# Designing a minibinder for a CGNR zinc finger protein

The target was a zinc finger CGNR domain-containing protein from Pseudomonadota.

Target sequence: MTETSTLHFIGDDLALDFINSAYGVGDAHRDHFDSGDGVVAWMEAAGLPVSRLDADGRGRLWMAARSLRDTALELVEARKRGERGDPAALNRVLSLGQACHELVWNDDGSPSLALRQRADSPEALLLPVAEALGNLLAHVDFQLVRQCEGDACTLWFHDHTKAHHRRWCSQASCGNRMKVAAWRARKRG

Starting binder: MPYIEVRVFEYDDQVMVSAYAHSPNGVKMQYTAADLEGLSEEERERIIESLVRALREVARRRLEE

Computed backbone of the complex, before any changes:
């Protein structure tokens, strides 16, 4: 039976949640970016700005999202191996964000700077994801960027736990499933 | 040195505000979005400023971790 595909927002990092928009192996493989409508639905579920796009805009967004996801996975994997990845595709998306600083006065009268940018193309809608990816790659300890240890699970997450011992995308799903399997294996042996 | 970066991203009538808390232990990011359809430019700016302040406060608390 085919269930409705589940959107996975368990990565604790926007860029990892984006990579997780495709997940599973073999017959269990699912890809939420199989259409422009799928990308829009993912962005809405992630709480990201996306507006009504005509068919051309949805097609452009779809192609850009798949391209960015491919490069995101390649860069994350390279970083895990301690290797340099090719940043060209990421940098192309980042170049769409012509951001300007803006001074903002806080309630207490103190000033602060914010970066403000506006998207004028379907491809630029991916800027928040591209920026999250850049920050993940540049600023996060990649020993804490991990792939779930569950059998046949492909989900990535950033371990924010204080003990740094998170092994699964979710304790309530893959964690429990693997513990039950291990218990059953010990009982047979 | 720890620092906070706040970004405002706009598309059409929608806005996303995100804050990155940078520390020696890495970076933590929080964000929220709002649909500002039908609001005047003055009201849009007021709401955006409010969201910037809120997200900056969340980021500041994250630096305590």
């Amino acid at each position: 039976m085919t269930e409705t595909s589940t959107l996975h927002f368990i990565g604790d990092d926007l860029a990892l949640d984006f990579i997780n928009s495709a997940y599973g192996v073999g017959d269990a493989h699912r890809d939420h970016f199989d259409s422009g409508d799928g990308v829009v639905a993912w962005m809405e579920a992630a709480g990201l700005p996306v507006s009504r796009l005509d068919a051309d805009g949805r097609g452009r967004l779809w192609m850009a999202a798949r391209s960015l996801r491919d490069t995101a996975l390649e860069l994350v994997e390279a970083r895990k191996r301690g290797e340099r990845g090719d940043p060209a595709a990421l940098n192309r998306v980042l170049s769409l964000g012509q951001a300007c600083h803006e001074l903002v006065w806080n309630d207490d009268g103190s000033p602060s700077l914010a970066l403000r940018q506006r998207a004028d193309s379907p491809e630029a809608l991916l800027l928040p994801v591209a920026e999250a990816l850049g920050n993940l790659l540049a600023h996060v300890d990649f020993q804490l960027v991990r792939q779930c240890e569950g059998d046949a699970c492909t989900l990535w997450f950033h371990d924010h736990t204080k003990a740094h011992h998170r092994r699964w995308c979710s304790q309530a799903s893959c964690g429990n499933r693997m513990k039950v399997a291990a218990w059953r294996a010990r009982k047979r042996g | 040195m720890p620092y906070i970066e706040v970004r405002v991203f706009e598309y059409d009538d929608q806005v996303m505000v995100s804050a990155y808390a940078h520390s020696p232990n890495g970076v933590k990011m929080q964000y929220t979005a709002a649909d500002l359809e039908g609001l005047s430019e003055e009201e849009r700016e007021r709401i955006i400023e409010s969201l910037v302040r809120a997200l900056r406060e969340v980021a500041r608390r994250r630096l305590e971790e």

All structures and effects on binding were computed, and none has been tested by experiment.

## Step 1: Y20F

With Y20F in the binder's second strand, binding was expected to stay level with the starting design. Phenylalanine kept tyrosine's contact with target N135 and also reached E131, suggesting that the hydroxyl was dispensable. The starting sequence remained the working design.

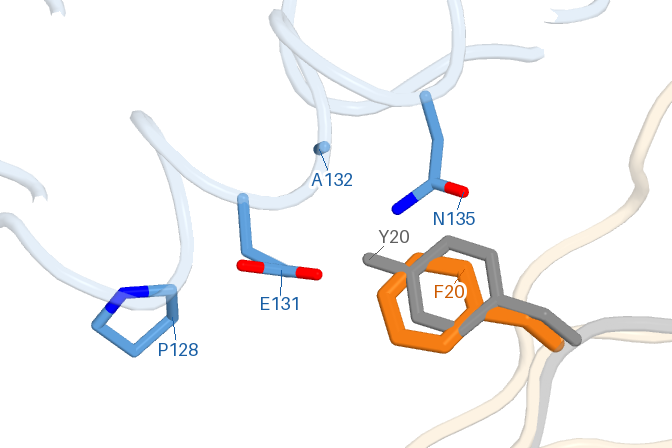
Y20F beside target P128, E131, A132 and N135, with the old side chain gray, the new one orange and target residues blue. Each close-up shows one of several predicted models, with close polar atoms joined by dashes; the text counts only contacts that most of the models share.

## Step 2: M16Y and E45M

The binder carrying M16Y and E45M was predicted to bind far more loosely and was dropped. In strand 2, M16 had nestled against target L48, P49 and P128, while the binder's helical E45 had formed a salt bridge with target R116. The variant could not be placed reliably, so crowding by tyrosine and loss of the bridge were only possible explanations.

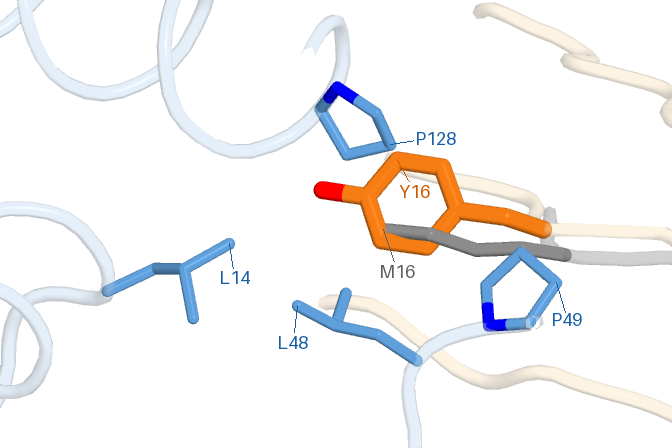
M16Y with target L14, L48, P49 and P128.

## Step 3: V8I, E10Y and I48T

Together, V8I, E10Y and I48T made predicted binding worse and were not kept. The binder's first strand retained its backbone hydrogen bonds to target L115, Q117 and A119. However, E10's salt bridges to target R116 and R118 gave way to packing and a hydrogen bond to R116, probably a poor trade. Binder I8 added contact with target A114, and position 48 stayed peripheral.

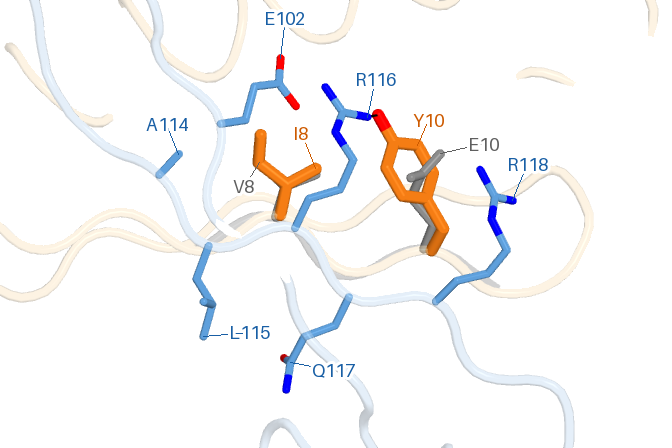
E10Y and V8I with target A114, L115, R116, Q117 and R118.

## Step 4: K28R

The computed outcome of K28R, in strand 3, was positive for binding. Lysine had only grazed target H160, whereas arginine lay against it and formed a hydrogen bond. Its broad, flat guanidinium group plausibly suited the histidine ring. K28R entered the working design.

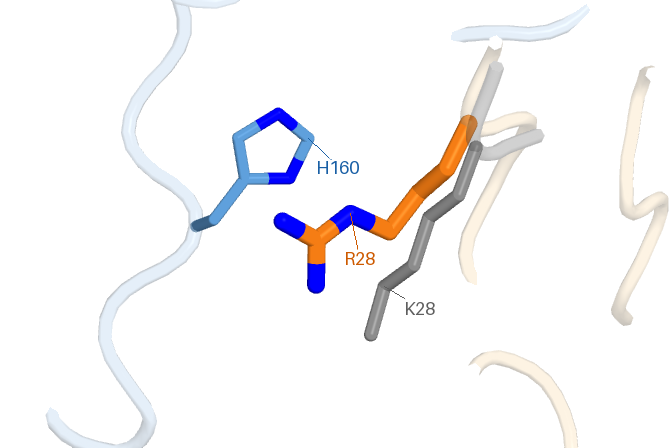
K28R with target H160.

## Step 5: M16L, G26A and R56N

M16L, G26A and R56N yielded a binder predicted to grip about as firmly as the working design, which was retained. Leucine preserved methionine's contacts. Binder A26 gained a backbone hydrogen bond with target H139, while N56 lost arginine's hydrogen bonds to target S112 and L113. Gains and losses may have cancelled.

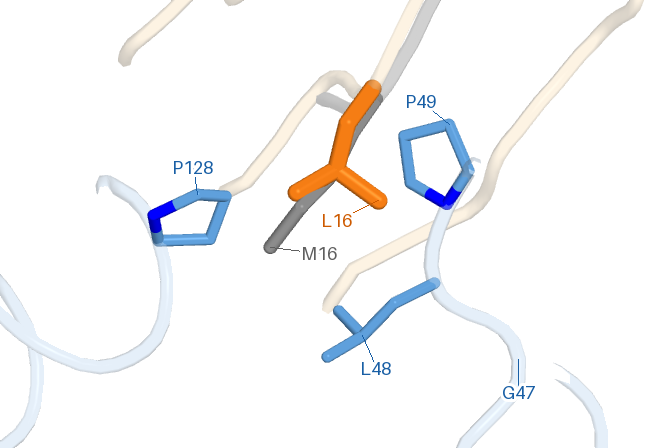
M16L with target G47, L48, P49 and P128.

## Step 6: M16F and M29Y

Once M16F and M29Y were introduced, binding was expected to fall sharply, and both were discarded. Binder F16 still met target L48, P49 and P128, and position 29 in strand 3 still met target L14. The contacts did not explain the loss, though the rigid rings may have fitted poorly.

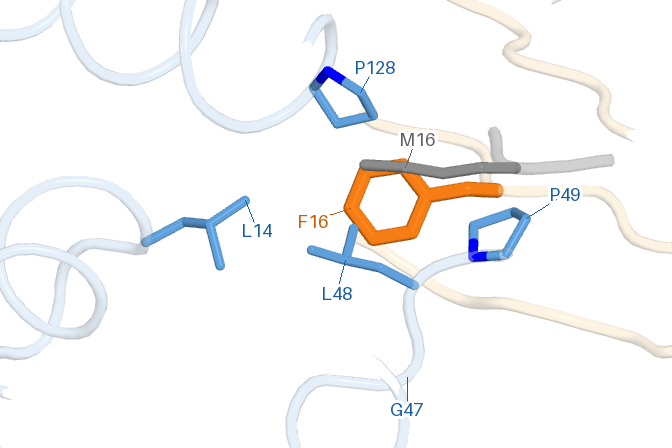
M16F with target L14, L48, P49 and P128.

## Step 7: R7Q and Y11F

With R7Q and Y11F in strand 1, the binder was predicted to bind much as before, and neither change was adopted. Glutamine gave up the salt bridge to target E131 but still touched L115, while phenylalanine kept tyrosine's neighbors. The bridge appeared inessential.

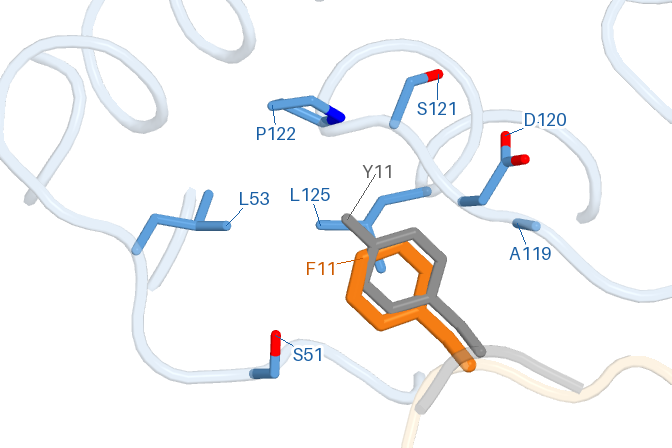
Y11F with target S51, A119, D120, S121 and L125.

## Step 8: Y11F, D12P and E57R

Y11F, D12P and E57R made modeled binding better, and all three were carried forward. Binder F11 left target S51, D120 and S121 for the nonpolar P49 and A124, and the adjoining loop proline met target D120. On the binder's helix, R57 formed a salt bridge with target D107, where glutamate had made no lasting contact. Any of these could have contributed.

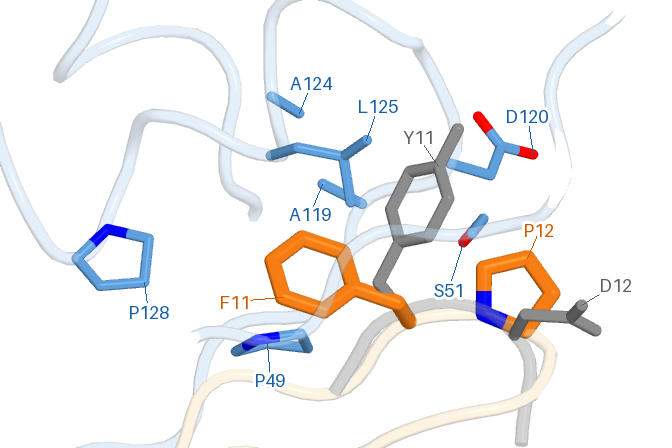
Y11F and D12P with target P49, S51, A119, D120, A124 and L125.

## Step 9: M16I and M29L

Against the working design, the computed effect of M16I and M29L was negative, so both methionines stayed. Isoleucine lost touch with target P49, and leucine with target A132. New contacts elsewhere, including a salt bridge from binder E37 to target R52, apparently did not offset the shorter reach of these side chains.

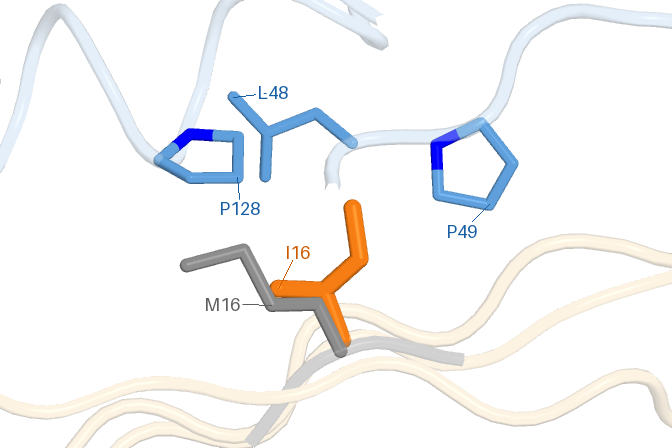
M16I with target L48, P49 and P128.

## Step 10: Y20F and R28K

Y20F and R28K gave a binder expected to grip less firmly, and it was set aside. Phenylalanine replaced a hydrogen bond to the backbone of target A132 with packing, and lysine still touched target H160. These contacts explained little, but steps 1 and 4 pointed to the loss of arginine as the likelier cause.

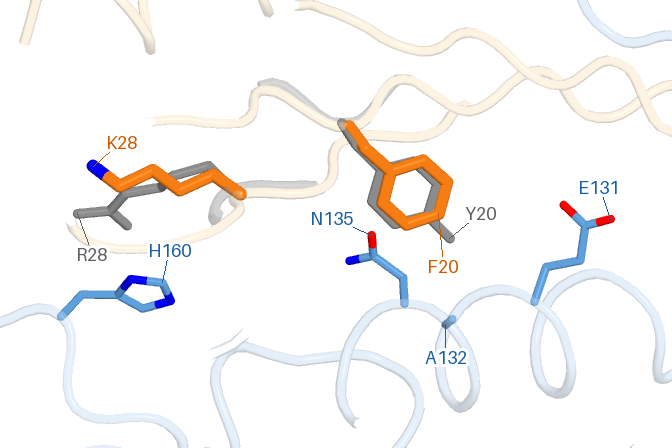
Y20F and R28K with target E131, A132, N135 and H160.

## Step 11: E10R

With E10R, binding was expected to decrease greatly, and the change was rejected. Both salt bridges vanished, and a positive charge now sat near target R116. The binder's first strand also lost backbone hydrogen bonds to target L115 and A119, suggesting that repulsion had loosened the strand pairing.

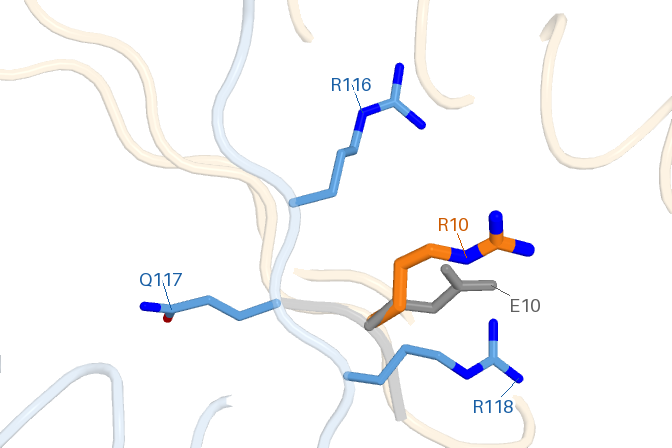
E10R with target R116, Q117 and R118.

## Step 12: E10L

The E10L binder was predicted to bind more loosely, so glutamate stayed. Leucine rested against target R116 and R118 and preserved the backbone hydrogen bonds, but could form no salt bridges. Removing the charge cost less than reversing it, consistent with a site that favored an acid.

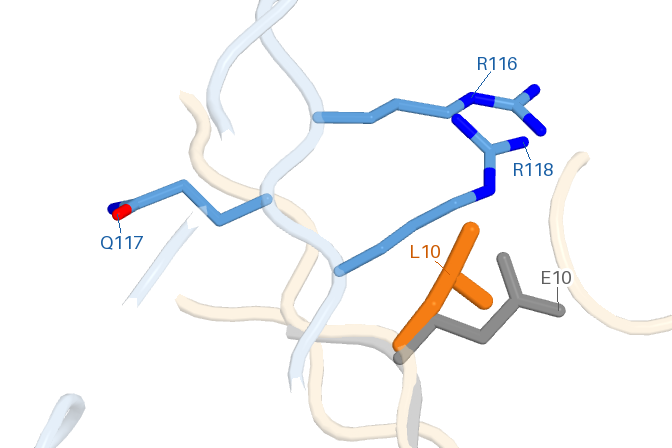
E10L with target R116, Q117 and R118.

## Step 13: R7V and Y20F

R7V and Y20F improved predicted binding, and both joined the working design. Valine kept contact with target L115 but left E131, which the binder's F20 now touched along with target A132 and N135. Since Y20F alone had been neutral earlier, valine's preference for strands, or the combination itself, may have been responsible.

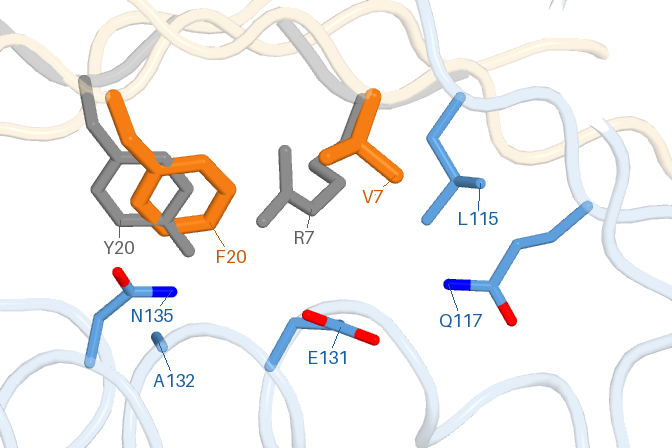
Y20F and R7V with target L115, E131, A132 and N135.

## Step 14: F11Y and Q14A

The computed outcome for F11Y and Q14A was about flat, leaving the working design unchanged. Tyrosine added a hydrogen bond to the backbone of target A124, while alanine in strand 2 lost glutamine's bonds to the backbone of target V50 and S51. These effects may have balanced, or each may have been small.

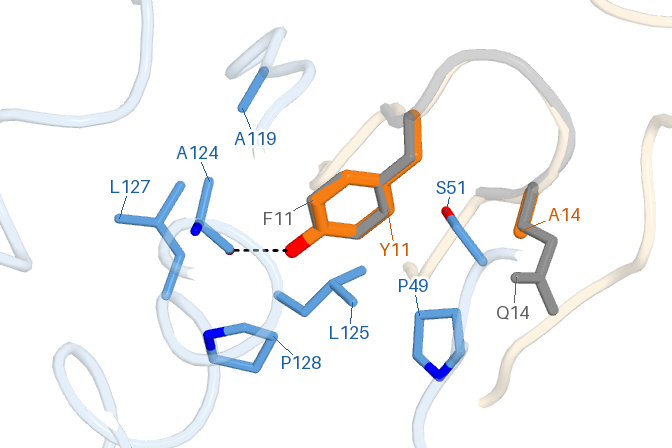
F11Y and Q14A with target P49, S51, A119, A124 and L125.

## Step 15: M16L and Q30I

M16L and Q30I yielded a binder predicted to grip more firmly, and both were kept. Leucine met the same target residues as methionine, and position 30 made no steady target contact before or after. The contacts left the gain unexplained, although isoleucine may have stabilized the binder's third strand.

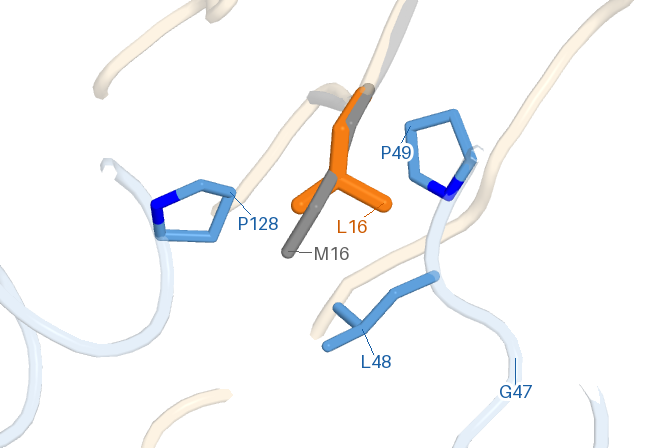
M16L with target G47, L48, P49 and P128.

## Step 16: P12G, L16M and R28K

Once P12G, L16M and R28K were combined, binding was expected to decrease, and none was retained. Glycine lost proline's contact with target D120 and may have made the loop more flexible. Binder positions 16 and 28 kept their partners, although earlier steps had favored arginine at 28. No single cause was isolated.

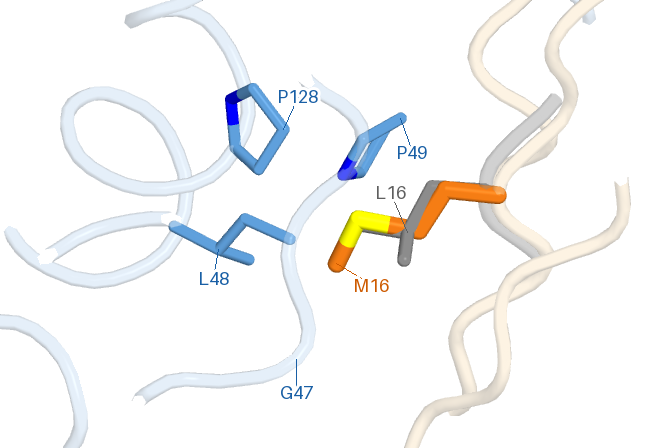
L16M with target G47, L48, P49 and P128.

## The resulting design

The best design came from step 15 and carried R7V, Y11F, D12P, M16L, Y20F, K28R, Q30I and E57R. It was predicted to bind far better than the start, with a confidently modeled interface.

Final binder: MPYIEVVVFEFPDQVLVSAFAHSPNGVRMIYTAADLEGLSEEERERIIESLVRALRRVARRRLEE

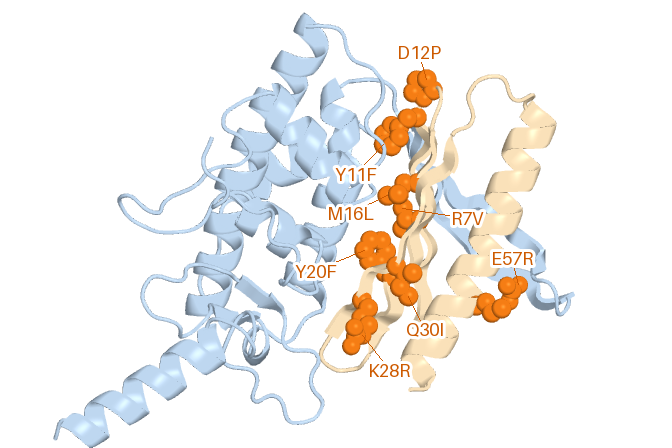
The final complex, with the target pale blue, the binder pale orange and side chains differing from the start as orange spheres.

## What the predictions favored

The predictions favored a binder whose first strand paired, through positions 6, 8 and 10, with the backbone of target L115, Q117 and A119. The clearest side-chain preferences were glutamate at 10, facing target R116 and R118, and arginine at 28, against target H160.

Evidence from combined changes supported leucine or methionine at binder position 16, against target L48, P49 and P128. It also supported valine at 7, proline at 12, isoleucine at 30 and arginine at 57, the last opposite target D107. Binder positions 11 and 20 accepted either phenylalanine or tyrosine.

The models argued against removing or, especially, reversing the charge at binder position 10, and against lysine at 28. Aromatic residues or isoleucine at 16, and replacements of M29, appeared only in designs predicted to bind worse, although none was tested alone.